# Minibinder edits against a bacterial CarD family regulator

A methionine on a β-strand, with tyrosines and valines nearby, marks this binding site on a bacterial CarD family transcriptional regulator. The binder was a 68-residue minibinder that faced the site with its third and fourth helices. Every structure and effect described here was predicted, and none rests on a binding measurement.

Target sequence: MKVEILGKRRNNLMFNTGDKVVYPLYGAGVIDAIEEHTVLGELQRYYIVRLLIGGMKVMVPVMPIKEQMKLRKIIEKDDMNRVMDVLENSQIPIIQDWKARYQTNLEKMKTGCIYKVAEVTKNLFCRNKEKGLSSAEKRLFETACSAITSEIAFVQDIGLEQANIMVSTILAQN

Starting binder: QLEEVAAKMKERGLEEAYEKIKEAFEQNPDEVYALLYILLESAESPEDKQLVLEAHHLLRREYIRRRQ

Here is the predicted structure of the unmutated complex.
Amino acid sequence: MKVEILGKRRNNLMFNTGDKVVYPLYGAGVIDAIEEHTVLGELQRYYIVRLLIGGMKVMVPVMPIKEQMKLRKIIEKDDMNRVMDVLENSQIPIIQDWKARYQTNLEKMKTGCIYKVAEVTKNLFCRNKEKGLSSAEKRLFETACSAITSEIAFVQDIGLEQANIMVSTILAQN
Amino acid sequence: QLEEVAAKMKERGLEEAYEKIKEAFEQNPDEVYALLYILLESAESPEDKQLVLEAHHLLRREYIRRRQ
Repeated sequence: MKVEILGKRRNNLMFNTGDKVVYPLYGAGVIDAIEEHTVLGELQRYYIVRLLIGGMKVMVPVMPIKEQMKLRKIIEKDDMNRVMDVLENSQIPIIQDWKARYQTNLEKMKTGCIYKVAEVTKNLFCRNKEKGLSSAEKRLFETACSAITSEIAFVQDIGLEQANIMVSTILAQN
Repeated sequence: QLEEVAAKMKERGLEEAYEKIKEAFEQNPDEVYALLYILLESAESPEDKQLVLEAHHLLRREYIRRRQ
């Protein structure tokens, strides 16, 4: 089947239906479907990702594997110890300028890297204990916690409530 | 092509959707794919859905090109 073979070559997919993935800022989800649409005369494919928290769906274009930077698979279970270590022990110095602090934390969140998100989570947790958070910082902290919690829930195969308790307990250790 | 799609969207009452996609790519690009799903779910006709997809595709390509 020439068309079928060509389709496989042109549609080498980084992810498949059922895969657990992370979308930056929104956290972990599941690929519910891969949809095809003809757009401007060309076939375009989209991952339909259902987010664990809130159930929102996002529609991410399928791109060549080297360019598929907006999604990643959840981390391996063996890597979770490092995430927990960052949540417990991260000691990133607090940037004094409020605007620079907020922007630095936001850029870390936008990478989608769980270790950088964990750094932001711990940093804001400690700031909140010491001096409290602004409204913008509270929302960023909630975003960071939701992202970490959703990924932990999938990696450890536990419910969101248990994942929330795990994260809260570890953050409080220091 | 982008100007043609934008003009068609204005004619069909979709100018606000176009501007939302454009603003998202400029200010909140990580949120744009959630916006796409919402706009497609709310679109009234297959023609409107097609225009939303075309605008999103062209604006995404423009955004990627500027970020090289």

## Step 1: Ala34Pro and Glu54Pro

Binder Ala34, in helix 3, rested on target Val58, and Glu54, in helix 4, on target Leu40. With proline at both positions, the design scored far below the start.

Pro34 added contacts with target Tyr26 and Met56, but the binder shifted. Its Asp30 lost a hydrogen bond to target Tyr23 and a salt bridge to Lys70, and its Tyr33 lost a backbone hydrogen bond with target Met59. Proline lacks the amide hydrogen a helix needs, so either edit may have distorted the fold.

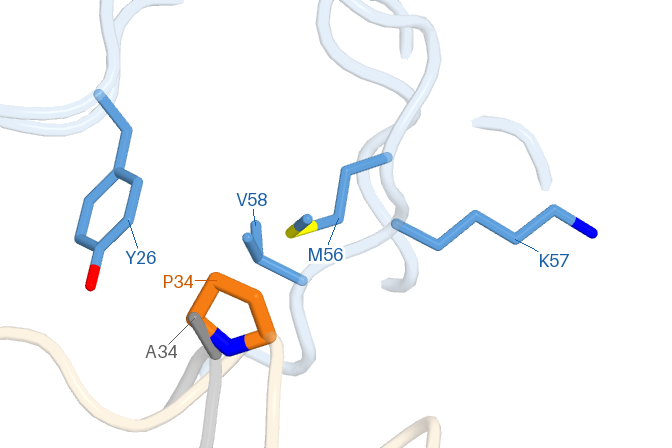
Ala34Pro beside target Tyr26, Met56, Lys57 and Val58, with the old side chain gray, the new one orange and target residues blue. Dashes in these pictures mark polar contacts in a single prediction; the text counts only contacts that most of the models share.

## Step 2: Arg67Asn

Binder Arg67, at the end of helix 4, had no stable contact with the target. Asparagine there scored level with the start and was not kept. It made no lasting contact either, which probably explains the indifference.

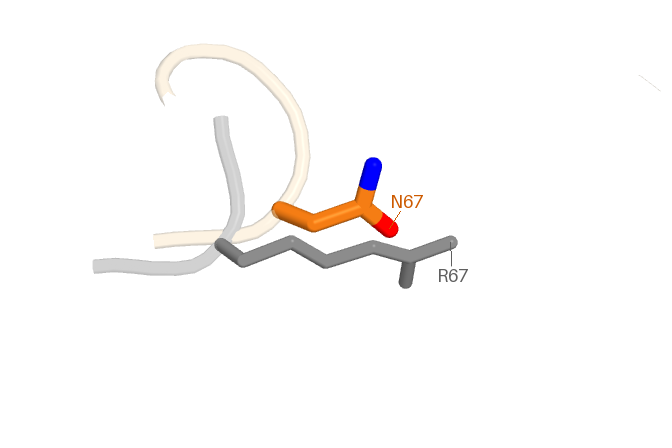
Arg67Asn, with no target residue near enough to draw.

## Step 3: Leu58Trp

Binder Leu58, in helix 4, lay against target Leu40. Tryptophan made the modelled interaction much weaker.

Trp58 still touched that leucine, and small contacts formed elsewhere, but binder Leu36 and Leu53 both left target Tyr46. The bulky ring may have disturbed how the helices sat.

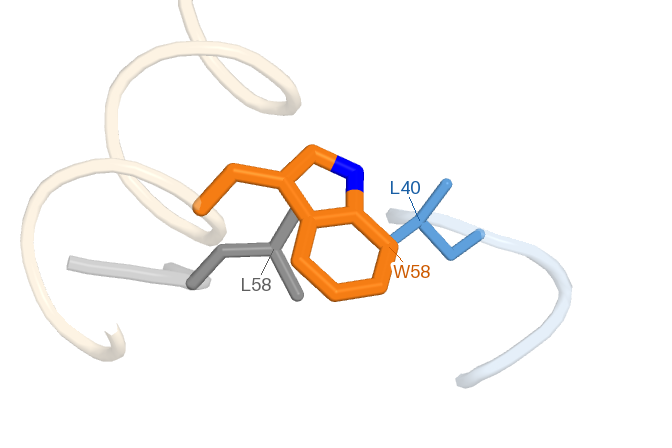
Leu58Trp next to target Leu40.

## Step 4: Leu40Met

The binder's own Leu40, in helix 3, packed against target Met59. The methionine variant was superior by the score and became the best design so far.

Met40 kept the same partner, and binder Ala34 gained a contact with target Met56. A flexible, unbranched chain may have settled more easily here, though the contacts barely account for the gain.

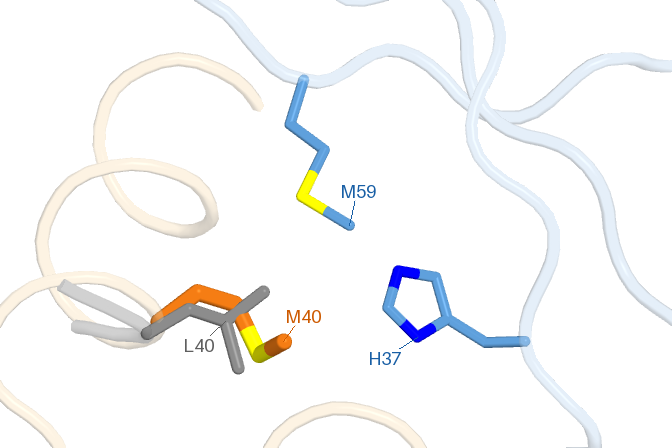
Leu40Met with target His37 and Met59.

## Step 5: Arg60Phe

Binder Arg60, in helix 4, leaned on target Pro61. The modelled interaction got weaker with phenylalanine, and arginine stayed.

Phe60 touched both Pro61 and Met63 of the target, so the contacts offered no clear reason for the loss.

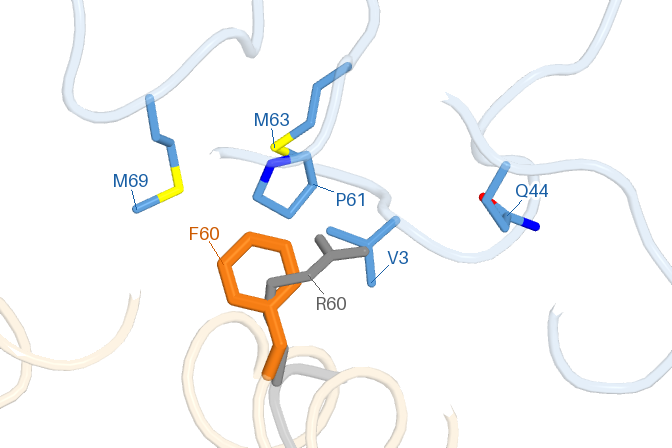
Arg60Phe among target Val3, Gln44, Pro61, Met63 and Met69.

## Step 6: Ile38Arg and Val52Ile

Neither binder Ile38, in helix 3, nor Val52, in helix 4, touched the target consistently. Changed together, they scored above the best design so far, and both edits were carried forward alongside Met40.

The new residues also made no persistent target contact. An effect on the binder's own fold is possible, but the credit cannot be assigned to either edit.

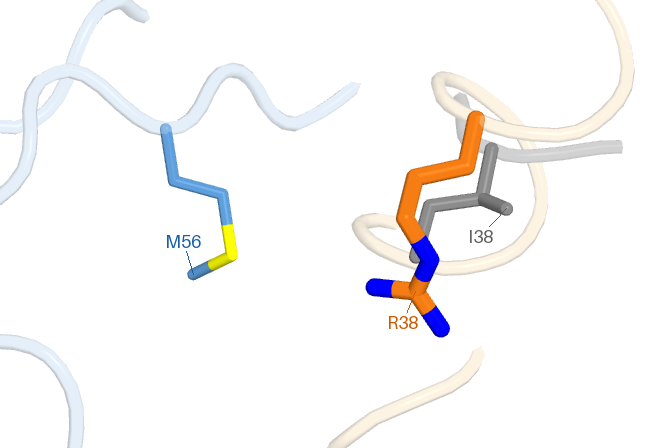
Ile38Arg near target Met56.

## Step 7: Tyr33Asp

Binder Tyr33, in helix 3, packed on target Tyr23, Met59, Val60 and Pro61, and its backbone hydrogen-bonded to that of Met59. With aspartate the modelled interaction got stronger, and the edit joined the best design so far.

Asp33 kept the backbone bond, traded Pro61 for Val58, and added a hydrogen bond to Tyr23 and a salt bridge to Lys70. Binder Asp30 gave up its own bond to Tyr23. The likely reason for the gain was that a short carboxylate could satisfy both the tyrosine hydroxyl and the lysine charge.

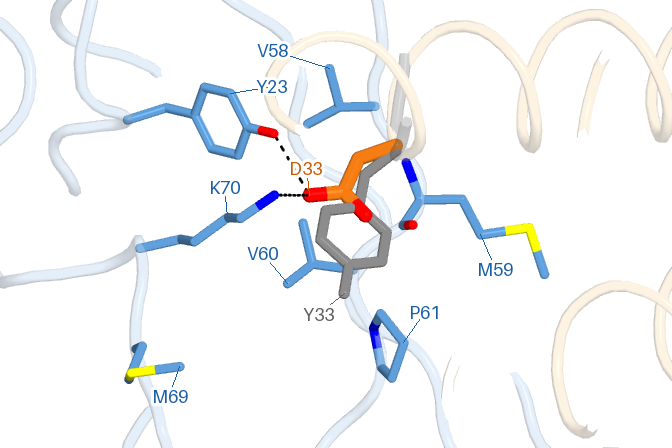
Tyr33Asp with target Tyr23, Val58, Met59, Val60, Pro61, Met69 and Lys70.

## Step 8: Gln50Tyr and Glu54Ile

In helix 4, binder Gln50 hydrogen-bonded to the backbone of target Thr38, while Glu54 touched target Leu40. The double edit was far inferior by the score.

Tyr50 only grazed Thr38 and Leu40, Ile54 stayed on Leu40, and binder Arg60 left target Pro61. This edge of the site may suit polar side chains better than hydrophobic ones, although the edits were not separated.

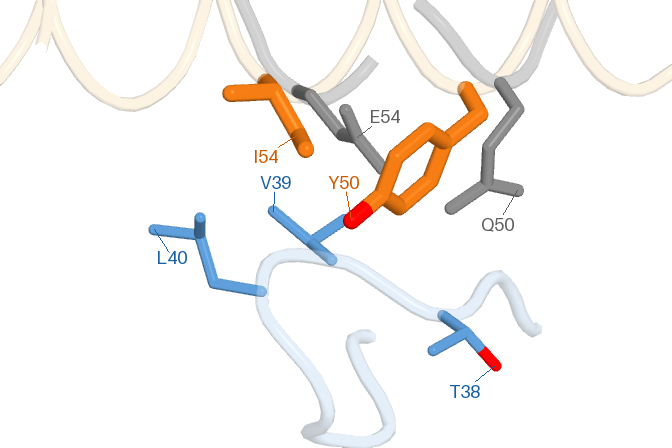
Glu54Ile and Gln50Tyr beside target Thr38, Val39 and Leu40.

## Step 9: Tyr37Ala

Binder Tyr37, in helix 3, covered target Ile48, Lys57, Val58 and Met59. Cutting it back to alanine left the modelled interaction essentially unchanged, and tyrosine was retained.

Ala37 touched only Lys57 and Val58, and binder Leu36 lost target Tyr46. New salt bridges, from binder Glu41 to target Lys57 and from binder Arg60 to target Glu67, may have offset the lost packing.

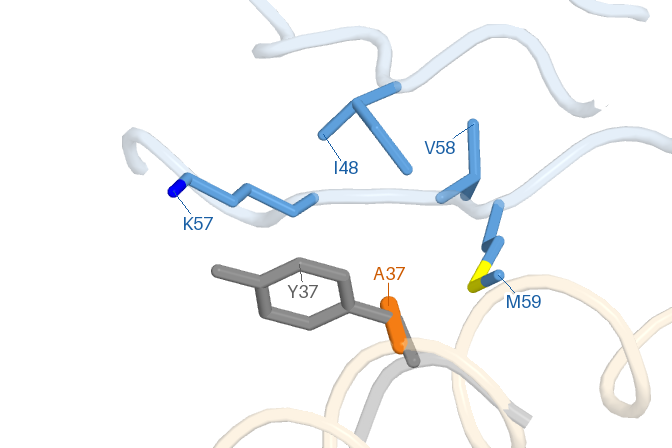
Tyr37Ala with target Ile48, Lys57, Val58 and Met59.

## Step 10: Arg60Trp

Binder Arg60 now lay on target Pro61 and Met63. Tryptophan scored about the same as the best design so far and was not adopted.

Trp60 reached target Pro61, Pro64 and Ile65, and binder Ile64 met target Glu67. Extra contact along this stretch apparently added little.

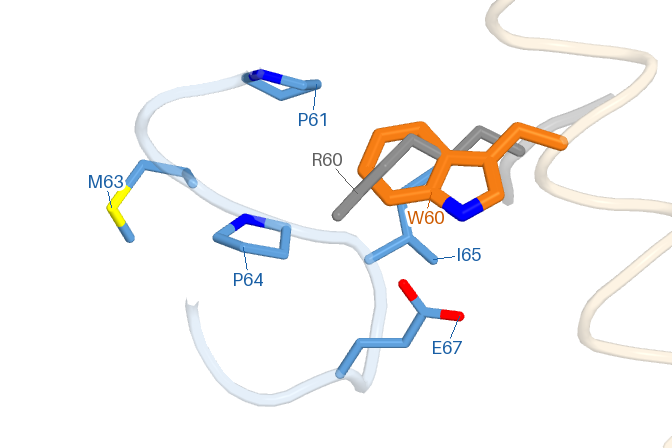
Arg60Trp by target Pro61, Met63, Pro64, Ile65 and Glu67.

## Step 11: Glu31Arg and Leu58Gly

Binder Glu31, in helix 3, brushed target Tyr26, and Leu58 sat on target Leu40. This pair of edits scored below the best design so far.

Arg31 remained marginal, while Gly58 lost hold of the target. Glycine removes hydrophobic packing and tends to destabilize helices, making it the likelier cause, though it was not tested alone.

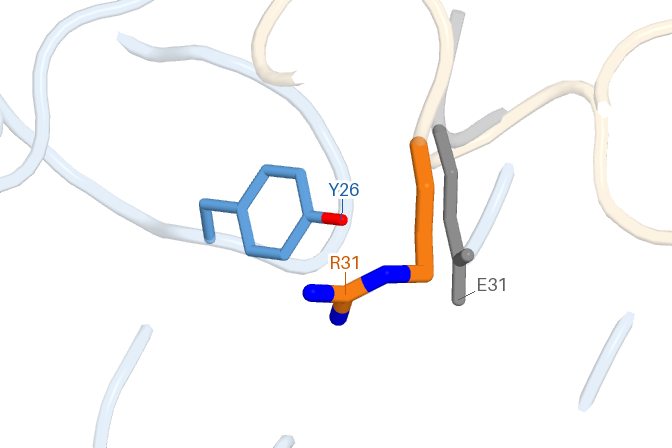
Glu31Arg near target Tyr26.

## Step 12: Gln50Arg and Glu54Asp

Binder Gln50 again started out bonded to the backbone of target Thr38, with Glu54 on target Leu40. The score hardly moved, and neither edit was kept.

Arg50 barely reached Thr38, but Asp54 packed on Leu40 and hydrogen-bonded to its backbone. Binder Arg60 moved from target Pro61 to pair with Glu67, close to the like charge of Lys70. Gains and losses may have cancelled, and the Thr38 bond appeared replaceable.

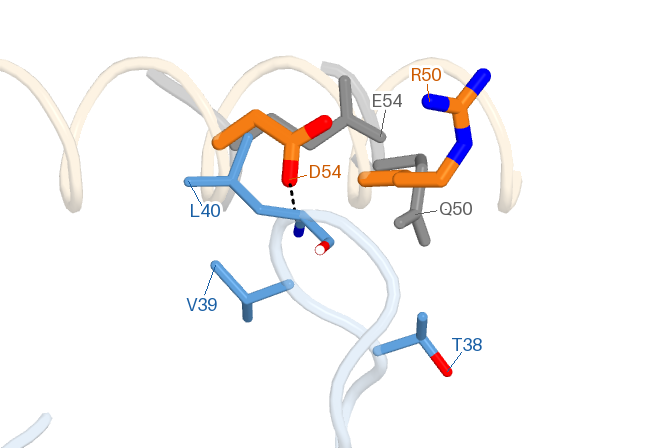
Glu54Asp and Gln50Arg beside target Thr38, Val39 and Leu40.

## Step 13: Asp33Glu and Leu53Arg

Binder Asp33 bridged target Tyr23 and Lys70, and Leu53, in helix 4, nestled against target His37, Val39 and Tyr46. Together, these edits made the modelled interaction weaker.

Glu33 preserved the polar bonds but lost Val58. Arg53 kept the leucine's partners and added Met59, while binder Leu36 lost target Tyr46. A charge in this largely hydrophobic patch may have been costly, but the longer acid could also have contributed.

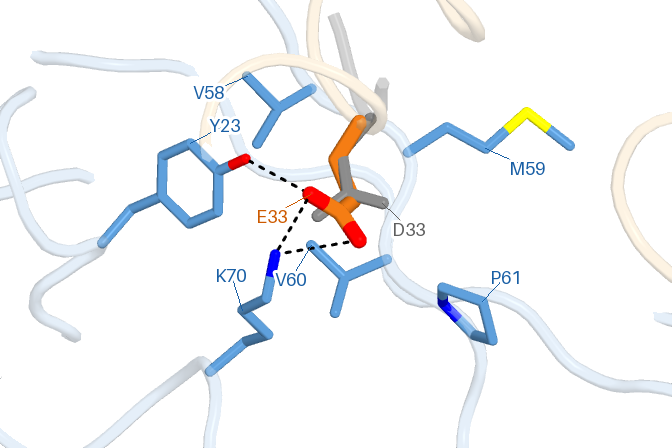
Asp33Glu with target Tyr23, Val58, Met59, Val60, Pro61 and Lys70.

## Step 14: Arg60Leu

Leucine replaced binder Arg60, which touched target Pro61 and Met63. The variant was neither superior nor inferior by the score, so arginine remained.

Leu60 touched only Pro61, suggesting that the Met63 contact mattered little.

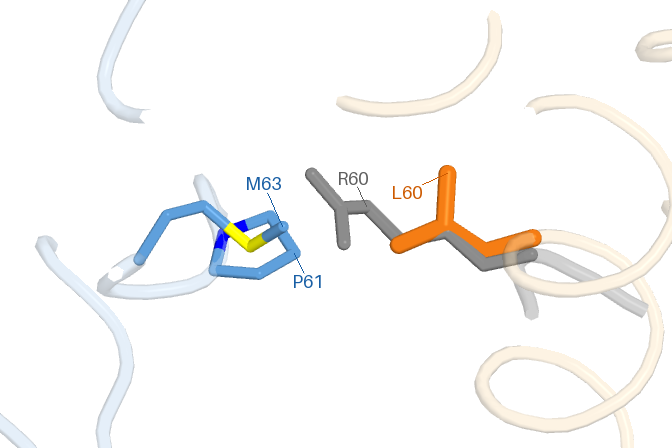
Arg60Leu near target Pro61 and Met63.

## Step 15: Asp33Lys

Binder Asp33 held target Tyr23, Lys70 and the strand around Met59. Reversing its charge gave a design that scored far below the best so far.

The variant could not be placed reliably on the target, so its contacts were unknown. Lysine would plausibly have replaced the attraction to Lys70 with repulsion.

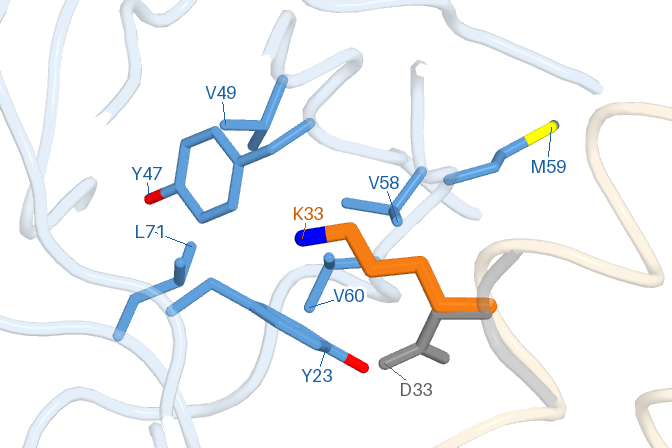
Asp33Lys laid onto the earlier design's pose, with target Tyr23, Tyr47, Val49, Val58, Met59, Val60 and Leu71.

## Step 16: Met40Trp

Binder Met40 rested on target Met59. Tryptophan brought no real change in the modelled interaction and was set aside.

Trp40 kept Met59 and extended to target Glu35 and His37. Binder Leu53 gained Met59, while Asp33 lost Val58. The position seemed to have room for bulk without rewarding it.

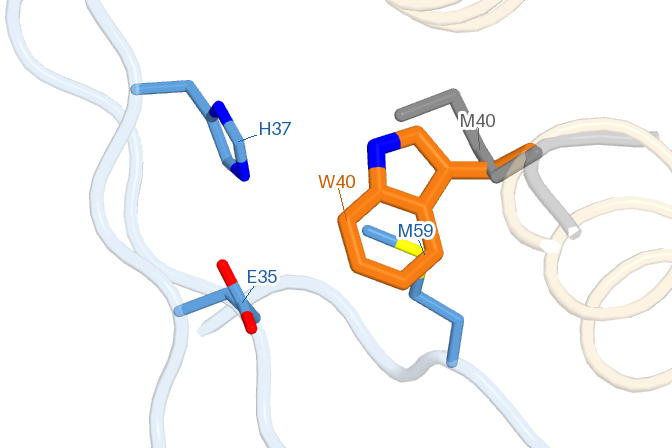
Met40Trp with target Glu35, His37 and Met59.

## Step 17: Leu58Ile

Binder Leu58 still packed against target Leu40. Isoleucine scored on a par with it, and leucine was kept.

Ile58 made the same contact, consistent with a position suited to a medium-sized aliphatic side chain.

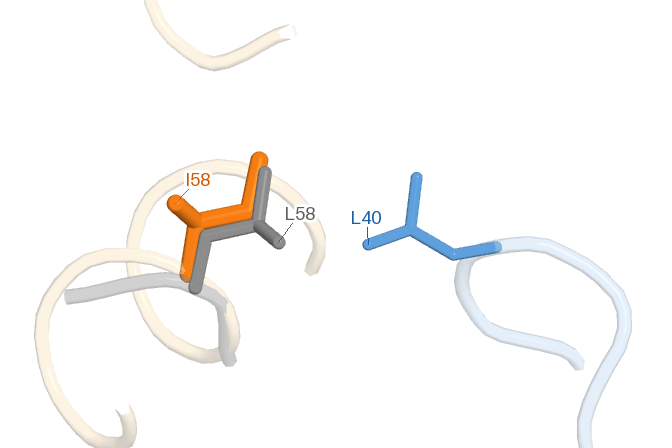
Leu58Ile next to target Leu40.

## The resulting design

The best design overall came from step 7 and carried Tyr33Asp, Ile38Arg, Leu40Met and Val52Ile. It scored far above the start, and its interface was predicted with confidence.

Final binder: QLEEVAAKMKERGLEEAYEKIKEAFEQNPDEVDALLYRLMESAESPEDKQLILEAHHLLRREYIRRRQ

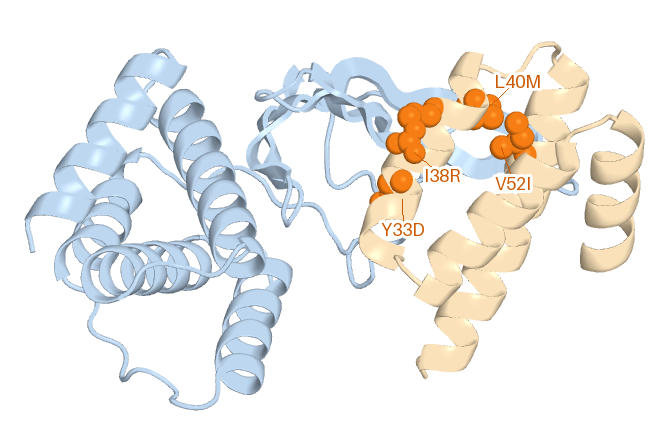
The final complex, with the target pale blue, the binder pale orange and side chains that differ from the start as orange spheres.

## What this target wants

The predictions favored aspartate at binder position 33, bonded to target Tyr23 and Lys70 and paired through its backbone with Met59. Nearby, binder Asp30 formed a salt bridge with target Lys110, though that position was never varied.

Around target Met59, the favored design placed hydrophobic residues at binder positions 36, 37 and 40. Methionine beat leucine at 40, tryptophan matched methionine, and the ring at 37 was dispensable. In helix 4, Leu53 and His57 covered the area around target Val39, and position 58 did best with leucine or isoleucine against target Leu40. Polar residues were tolerated at 50 and 54, and no replacement improved on Arg60.

The predictions argued against a positive charge at 33, tryptophan at 58 and phenylalanine at 60. Evidence from paired edits also cautioned against helix prolines, glycine at 58, arginine at 53, and hydrophobic residues at both 50 and 54. Additional contacts alone were a poor guide to stronger predicted binding.